The starting design is an antibody Fv directed at a HigA-family addiction module antidote protein from Eggerthellaceae.

Starting design: VH: QVQLVQSGAEVKKPGASVKVSCKASGYTFTDHNLHWVRQAPGQGLEWMGYIVPKSGLAKYNEKFKGKATMTSDTSASTAYMELSSLRSDDTAVYYCARLNIDDGSFDYWGQGTTVTVSS VL: DIVMTQSPSTLSASVGDRVTITCKASQSISDDLAWYQQKPGKAPKLLISDAKTLESGVPSRFSGSGSGTEFTLTISSLQPDDFATYFCQQGDGYPLTFGQGTKLEIK

Target: MILVSREPVHPGEFLREDYMPELGLTVATLAKRLGVSRQTVNDIVREKRGLSPEMCLRLGRLFGTTPQFWMNMQSKVDIWDSLALHEDEVMAIEPIEIAAIA

Predicted starting complex, target first:
């Protein structure tokens, strides 16, 4: 089974490359709107910090998305990063036929 | 070295149109929004709007909606601003400027394009 | 719209003087203020971003201070190259707005 076939887009990249330019936001103004430090936003958009569930709530509120929209992007990055570390161990696990059990 | 080089001065009659170009070099064109700022003779600076080169989206100062049209050509690393239905009070120097996404300052400016509208 | 008001409109000073230019915003803009220098017939040049951050290649005699609604550009020892018009600009909200300018004339 192929778990992940290509590197996912980091939510920080999506903010920096799509949301911020389209809406005319800067690191300074996004931090102000989110109620967080400029360093927090800077670290996120430079892909040095992942999104916490709280940050996903703040982003969802600000942009009118679900918090899950942001959390799903972060989860894909986290799974990708974990697979890069543990691929052999994961691929050694024998699958169970779930449809056969049900 | 980052440069923004604008097209040359234009003299137009009322009712005409003009298209000003801004050619970028020394950086990845699609990584930065380009803004347009005008300066009427003896006056201060007035923000007009911006183009997002990556998507082609333009956003305008309400004062210039219907007057200005901002576009870009990513293959030529060039932004454009067209002014329509020119009037004498459109006489100004028009600058393109690159936005710094970190702090909202304009770190690089074109040399300016003088547009003169006279009857 | 956020109104940016500069003072004075014109300032005359001698080489070596310490000069101060003030910019007031009609509402808090936090630190989202830039200062520009413009010489006749030339484009504006960025001097200071984020109220206080000196741009690369700008002489250390330039400094910025302030936060919120009041901001100051200071030239500690005026040089002949510094006579120009100076503008502040807020980056906090759209439309982006500039102060009306301060013309610095050298006696």

Every verdict on binding comes from a modelled interface, so structures and outcomes alike are computed, not measured. Numbering is sequential along each chain.

The Fv straddles the target's Gly24–Thr26 loop and its flanking helices. On one side, heavy-chain Asn33 and CDR-H2 cover target Glu17, Pro21 and Glu22. In the middle, heavy-chain Tyr50 and light-chain Tyr94 meet target Gly24. On the other side, CDR-H3 hydrogen-bonds to the backbone of target Val27 and Ala28, while light-chain aspartates pair with target Lys32 and Arg38. Each mutant is compared with the reference, the best design so far.

## Light-chain Asp32Leu

Assessed for binding, light-chain Asp32Leu is predicted to hold the target more strongly than the starting design. This CDR-L1 position trades a salt bridge with target Arg38 for nonpolar contact with target Ala28, and neighbouring light-chain Asp31 takes over the arginine. The likely benefit is added packing without giving up charge pairing. The mutant becomes the reference.

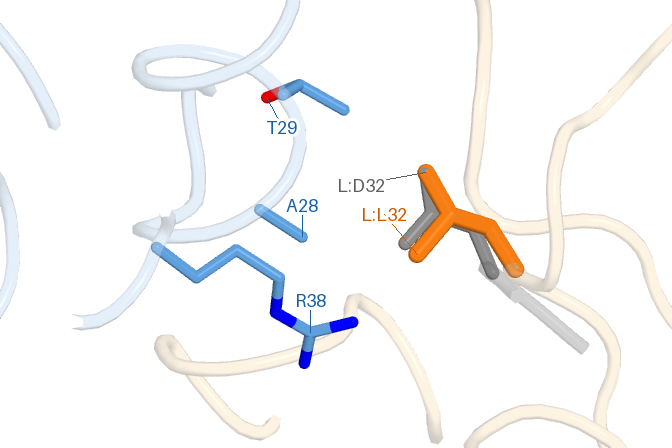
Light-chain Asp32Leu, with the old side chain gray, the new one orange, and target Ala28, Thr29 and Arg38 blue. In every panel, a dashed line is a polar contact in that particular model; the text counts only contacts that most of the models share.

## Heavy-chain Tyr50Arg

Per the model, binding after heavy-chain Tyr50Arg falls far below the reference. The CDR-H2 tyrosine lies against target Gly24 and hydrogen-bonds to the backbone there and at Glu22. A flexible, charged arginine probably cannot reproduce that fit, although the mutant has no reliable placement to inspect. Tyrosine stays.

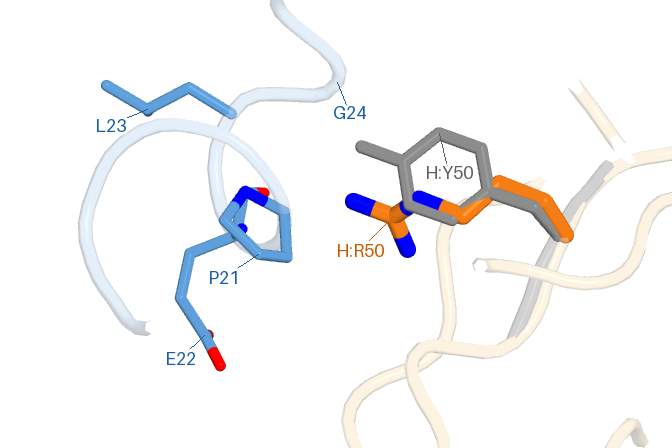
Heavy-chain Tyr50Arg, laid onto the reference pose beside target Pro21 through Gly24.

## Light-chain Asp31Lys

The swap modelled here is light-chain Asp31Lys, and it appears to impair binding severely. Asp31 forms a salt bridge with target Arg38 in the reference, so lysine plausibly turns attraction into repulsion. The mutant's position is too uncertain to confirm this, and the reference stands.

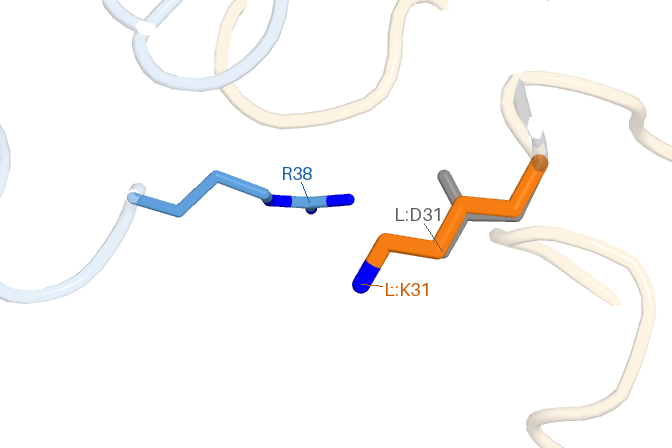
Light-chain Asp31Lys, overlaid on the reference pose near target Arg38.

## Heavy-chain Lys54His/light-chain Tyr94Asn

Heavy-chain Lys54His/light-chain Tyr94Asn is worth a look because it greatly weakens predicted binding. Histidine replaces the salt bridge to target Glu17 with packing and a hydrogen bond to that residue's backbone, and also hydrogen-bonds to target Asp18. Asparagine only grazes target Gly24, losing the tyrosine's packing and backbone hydrogen bond. Either swap could be responsible, and neither is kept.

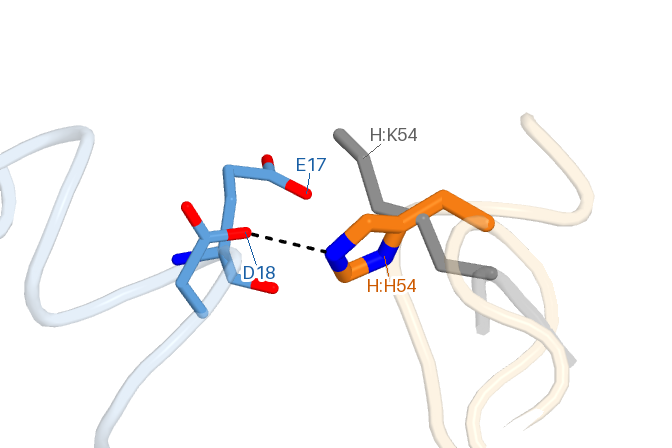
Heavy-chain Lys54His beside target Glu17 and Asp18.

## Heavy-chain Ile101His

The heavy-chain Ile101His mutant is predicted to bind about as strongly as the reference. This CDR-H3 residue stops packing against target Met20 but keeps its main-chain hydrogen bond with target Val27. Such a bond needs no particular side chain, which may explain the tolerance. Isoleucine stays in the reference.

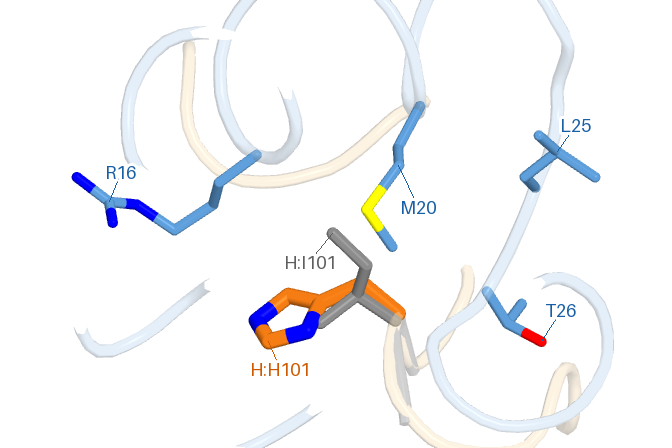
Heavy-chain Ile101His near target Arg16, Met20, Leu25 and Thr26.

## Heavy-chain Asp102Glu/light-chain Ile29Gln

After heavy-chain Asp102Glu/light-chain Ile29Gln, computed binding moves sharply downward. In the reference, Asp102 bonds backbone to backbone with target Ala28, and Ile29 only brushes target Lys32. The mutant cannot be placed with confidence, so contacts do not explain the drop or say which swap causes it. Both are discarded.

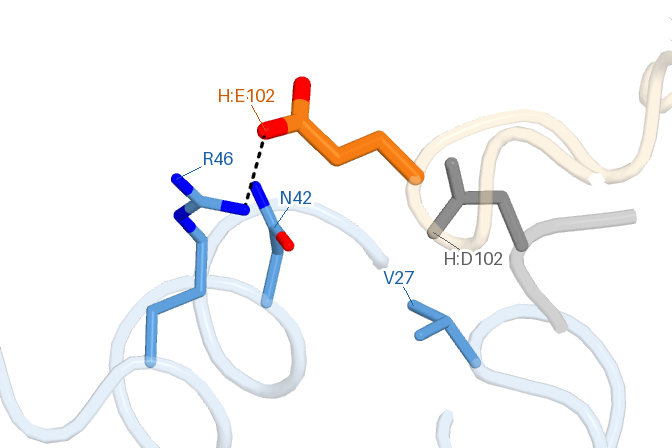
Heavy-chain Asp102Glu with target Val27, Asn42 and Arg46.

## Heavy-chain Asn33Phe/Ser55Arg

Modelled together, heavy-chain Asn33Phe/Ser55Arg appear to damage binding badly. Phenylalanine still rests on target Pro21, but its side chain cannot supply asparagine's hydrogen bond to that backbone. Arginine exchanges serine's hydrogen bond to target Glu22 for a salt bridge with target Asp18.

Heavy-chain Tyr50 also shifts a backbone bond from target Glu22 to Pro21. New packing by heavy-chain Lys54 and Leu57 apparently fails to compensate for the disturbed network, and the reference is unchanged.

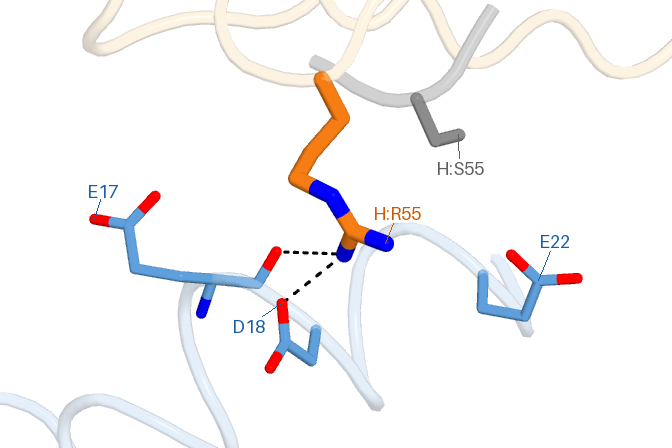
Heavy-chain Ser55Arg among target Glu17, Asp18 and Glu22.

## Heavy-chain Ile101Phe

Heavy-chain Ile101Phe deserves attention because it improves predicted binding. Phenylalanine retains the contact with target Met20 and the backbone bond to target Val27, and adds packing against target Arg16 and Val27. A large nonpolar ring seems to cover this surface between helices better than isoleucine or the smaller, more polar histidine. This mutant becomes the reference.

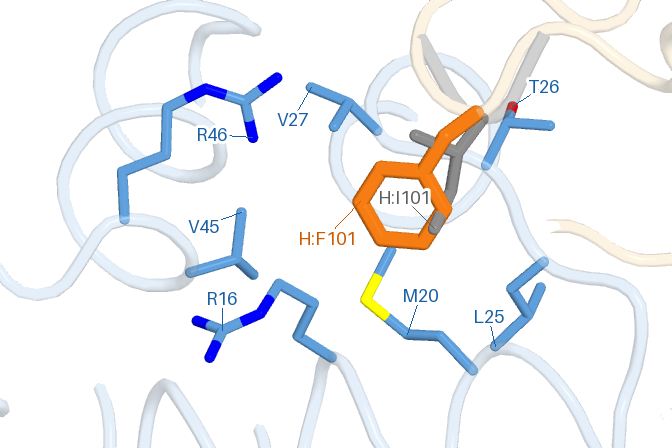
Heavy-chain Ile101Phe with target residues including Arg16, Met20, Val27 and Val45.

## Heavy-chain Asn33Pro/Val52Ile

When heavy-chain Asn33Pro/Val52Ile is assessed, it is predicted to bind less strongly than the reference. Proline scarcely reaches target Pro21 and loses asparagine's hydrogen bond, while isoleucine covers target Pro21 and Glu22 much as valine does.

Nearby, heavy-chain Ser55 lets go of target Glu22, and heavy-chain Tyr50 loses its packing on target Gly24 and again moves a bond from Glu22 to Pro21. This rearrangement may account for the decline, but it cannot be assigned to one swap. Neither is kept.

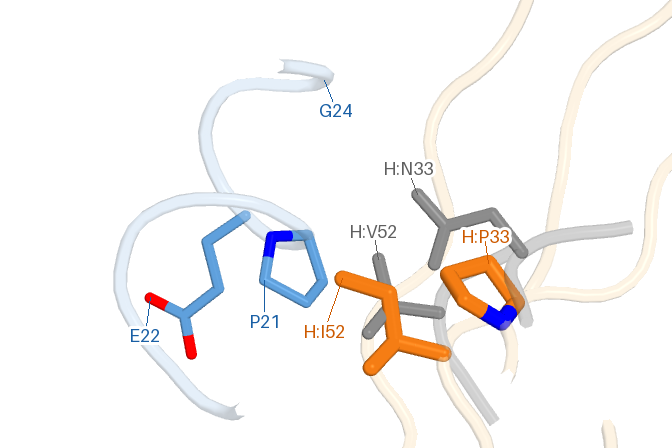
Heavy-chain Asn33Pro/Val52Ile facing target Pro21, Glu22 and Gly24.

## Heavy-chain Tyr50Asp

Per the model, heavy-chain Tyr50Asp moves binding downward from the reference. Aspartate makes no lasting contact, probably being too short to reach the target backbone at Glu22 and Gly24. Heavy-chain Lys59 gains a bond to the backbone of target Pro21 and packing on Glu22, evidently not enough. The swap is dropped.

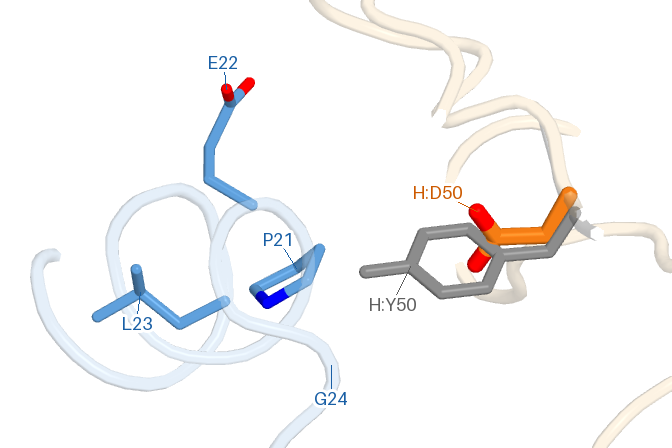
Heavy-chain Tyr50Asp opposite target Pro21 through Gly24.

## Heavy-chain Phe101Tyr/Asp103Tyr

The mutant modelled here is heavy-chain Phe101Tyr/Asp103Tyr, and it appears to impair binding. Tyr101 preserves phenylalanine's contacts with target Arg16, Met20 and Val27. Position 103 still only skims target Thr26 and Ala28, and now Arg38 too. These contacts leave the result unexplained, though burying a hydroxyl or removing a negative charge could carry a cost. The reference stands.

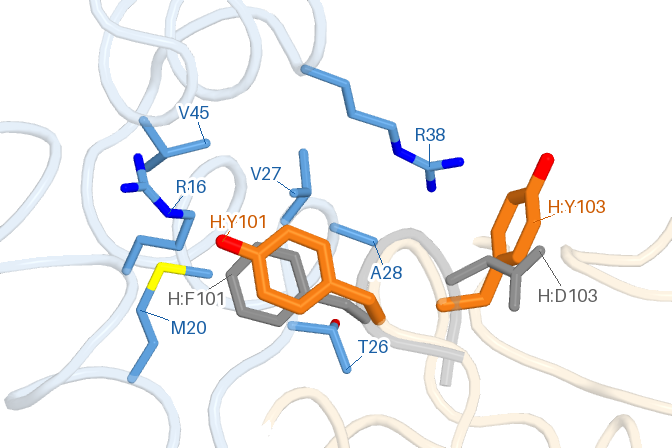
Heavy-chain Phe101Tyr/Asp103Tyr with target residues including Arg16, Met20, Thr26 and Arg38.

## Heavy-chain Tyr50Asn

Heavy-chain Tyr50Asn is instructive because it lowers predicted binding. Asparagine sustains none of the tyrosine's contacts with target Glu22 and Gly24. Heavy-chain Leu57 also comes away from Glu22, although heavy-chain Lys59 finds the backbone of target Leu23. Positive, negative and neutral replacements all fare worse, suggesting that tyrosine's ring and reach are what matter. It stays.

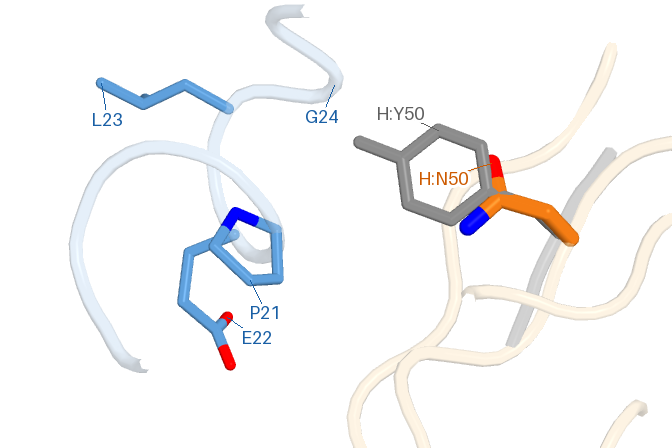
Heavy-chain Tyr50Asn alongside target Pro21 through Gly24.

## Light-chain Ser30Asp

The light-chain Ser30Asp mutant is expected to bind roughly as strongly as the reference. A hydrogen bond to target Lys32 becomes a salt bridge with packing, but light-chain Leu32 loses its contact with target Ala28. The changes may cancel, and exposed salt bridges often add little because water competes for both charges. Serine is retained.

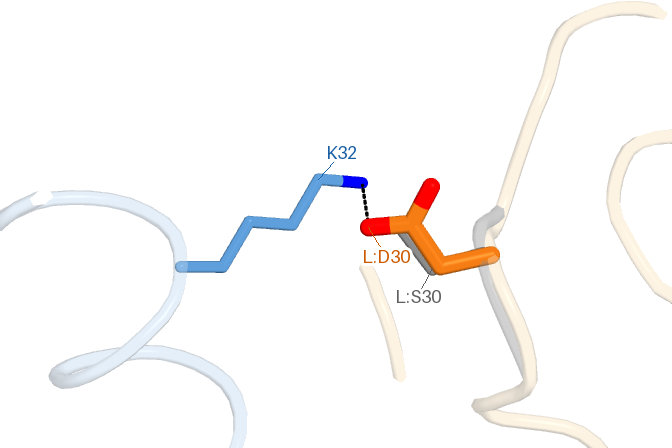
Light-chain Ser30Asp next to target Lys32.

## Heavy-chain Leu57Ser/light-chain Gly91Val

After heavy-chain Leu57Ser/light-chain Gly91Val, modelled binding moves upward. Serine hydrogen-bonds to target Glu22 where leucine only packs, plausibly a better match for a carboxylate. Valine, like glycine, makes just glancing contact with target Thr29.

Elsewhere, heavy-chain Leu99 settles against target Thr26, while light-chain Leu32 stops packing on target Ala28. Valine might act indirectly, so neither swap takes sole credit. Both enter the reference.

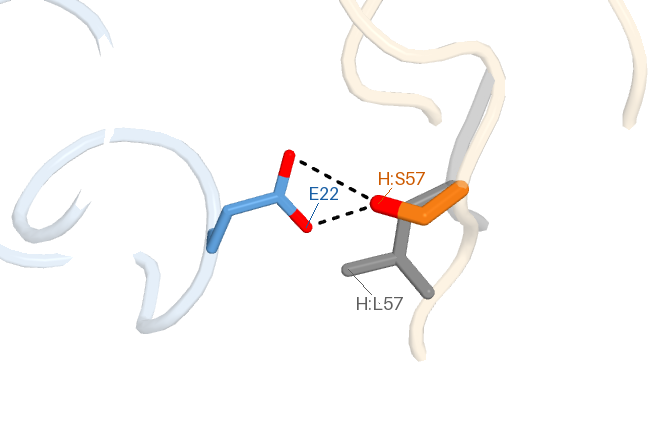
Heavy-chain Leu57Ser beside target Glu22.

## Heavy-chain Val52Leu/Asp102Glu

In the model, heavy-chain Val52Leu/Asp102Glu appears to weaken binding. Leucine keeps valine's packing on target Pro21 and Glu22. Glutamate keeps the backbone bond to target Ala28 and adds a hydrogen bond to target Asn42 and a salt bridge with target Arg46. Light-chain Leu32 even regains its contact with Ala28. Nothing in these contacts explains the decline, and the pair is set aside.

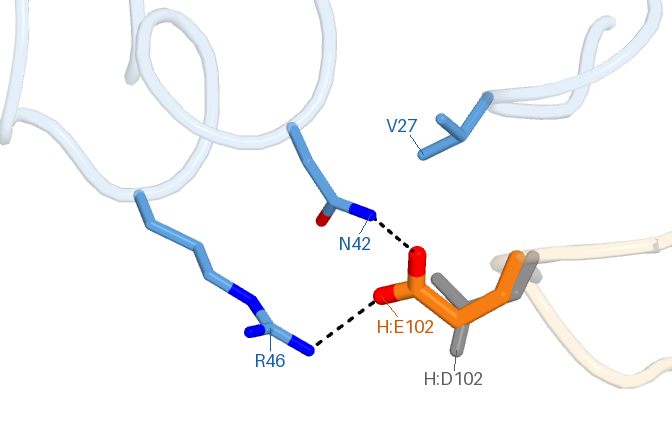
Heavy-chain Asp102Glu near target Val27, Asn42 and Arg46.

## What the target asks of a binder

The best design combines heavy-chain Leu57Ser/Ile101Phe with light-chain Asp32Leu/Gly91Val. Its interface is modelled with confidence, and its predicted binding is far better than that of the starting design.

Final design: VH: QVQLVQSGAEVKKPGASVKVSCKASGYTFTDHNLHWVRQAPGQGLEWMGYIVPKSGSAKYNEKFKGKATMTSDTSASTAYMELSSLRSDDTAVYYCARLNFDDGSFDYWGQGTTVTVSS VL: DIVMTQSPSTLSASVGDRVTITCKASQSISDLLAWYQQKPGKAPKLLISDAKTLESGVPSRFSGSGSGTEFTLTISSLQPDDFATYFCQQVDGYPLTFGQGTKLEIK

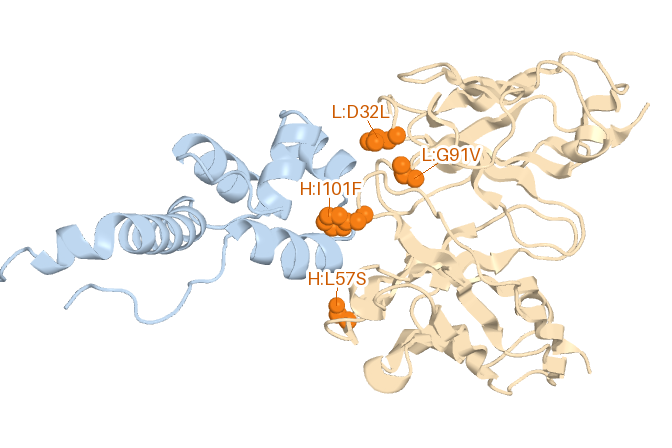
The final complex, with the target pale blue, the binder pale orange, and side chains that differ from the start as orange spheres.

The predictions favor tyrosines against the target's Gly24 loop, clearly at heavy-chain 50 and more tentatively at light-chain 94. At heavy-chain 101 they prefer a nonpolar aromatic ring over target Arg16, Met20 and Val27, with the CDR-H3 backbone bonded to target Val27 and Ala28.

Around target Glu17, Pro21 and Glu22, the favored arrangement is a positive heavy-chain Lys54, a compact Val52, and small hydrogen-bonding side chains at heavy-chain 33, 55 and 57, although all of this evidence comes from paired swaps. On the basic side, it has light-chain Asp31 and Asp50 facing target Arg38, light-chain Asp92 facing target Lys32, and leucine in place of aspartate at light-chain 32.

The predictions disfavor replacing heavy-chain Tyr50 with charged or short polar residues, putting a positive charge at light-chain 31, and disturbing the hydrogen bonds around target Pro21 and Glu22. They also give no automatic reward for a new salt bridge, so each swap is best judged together with what happens to its neighbours.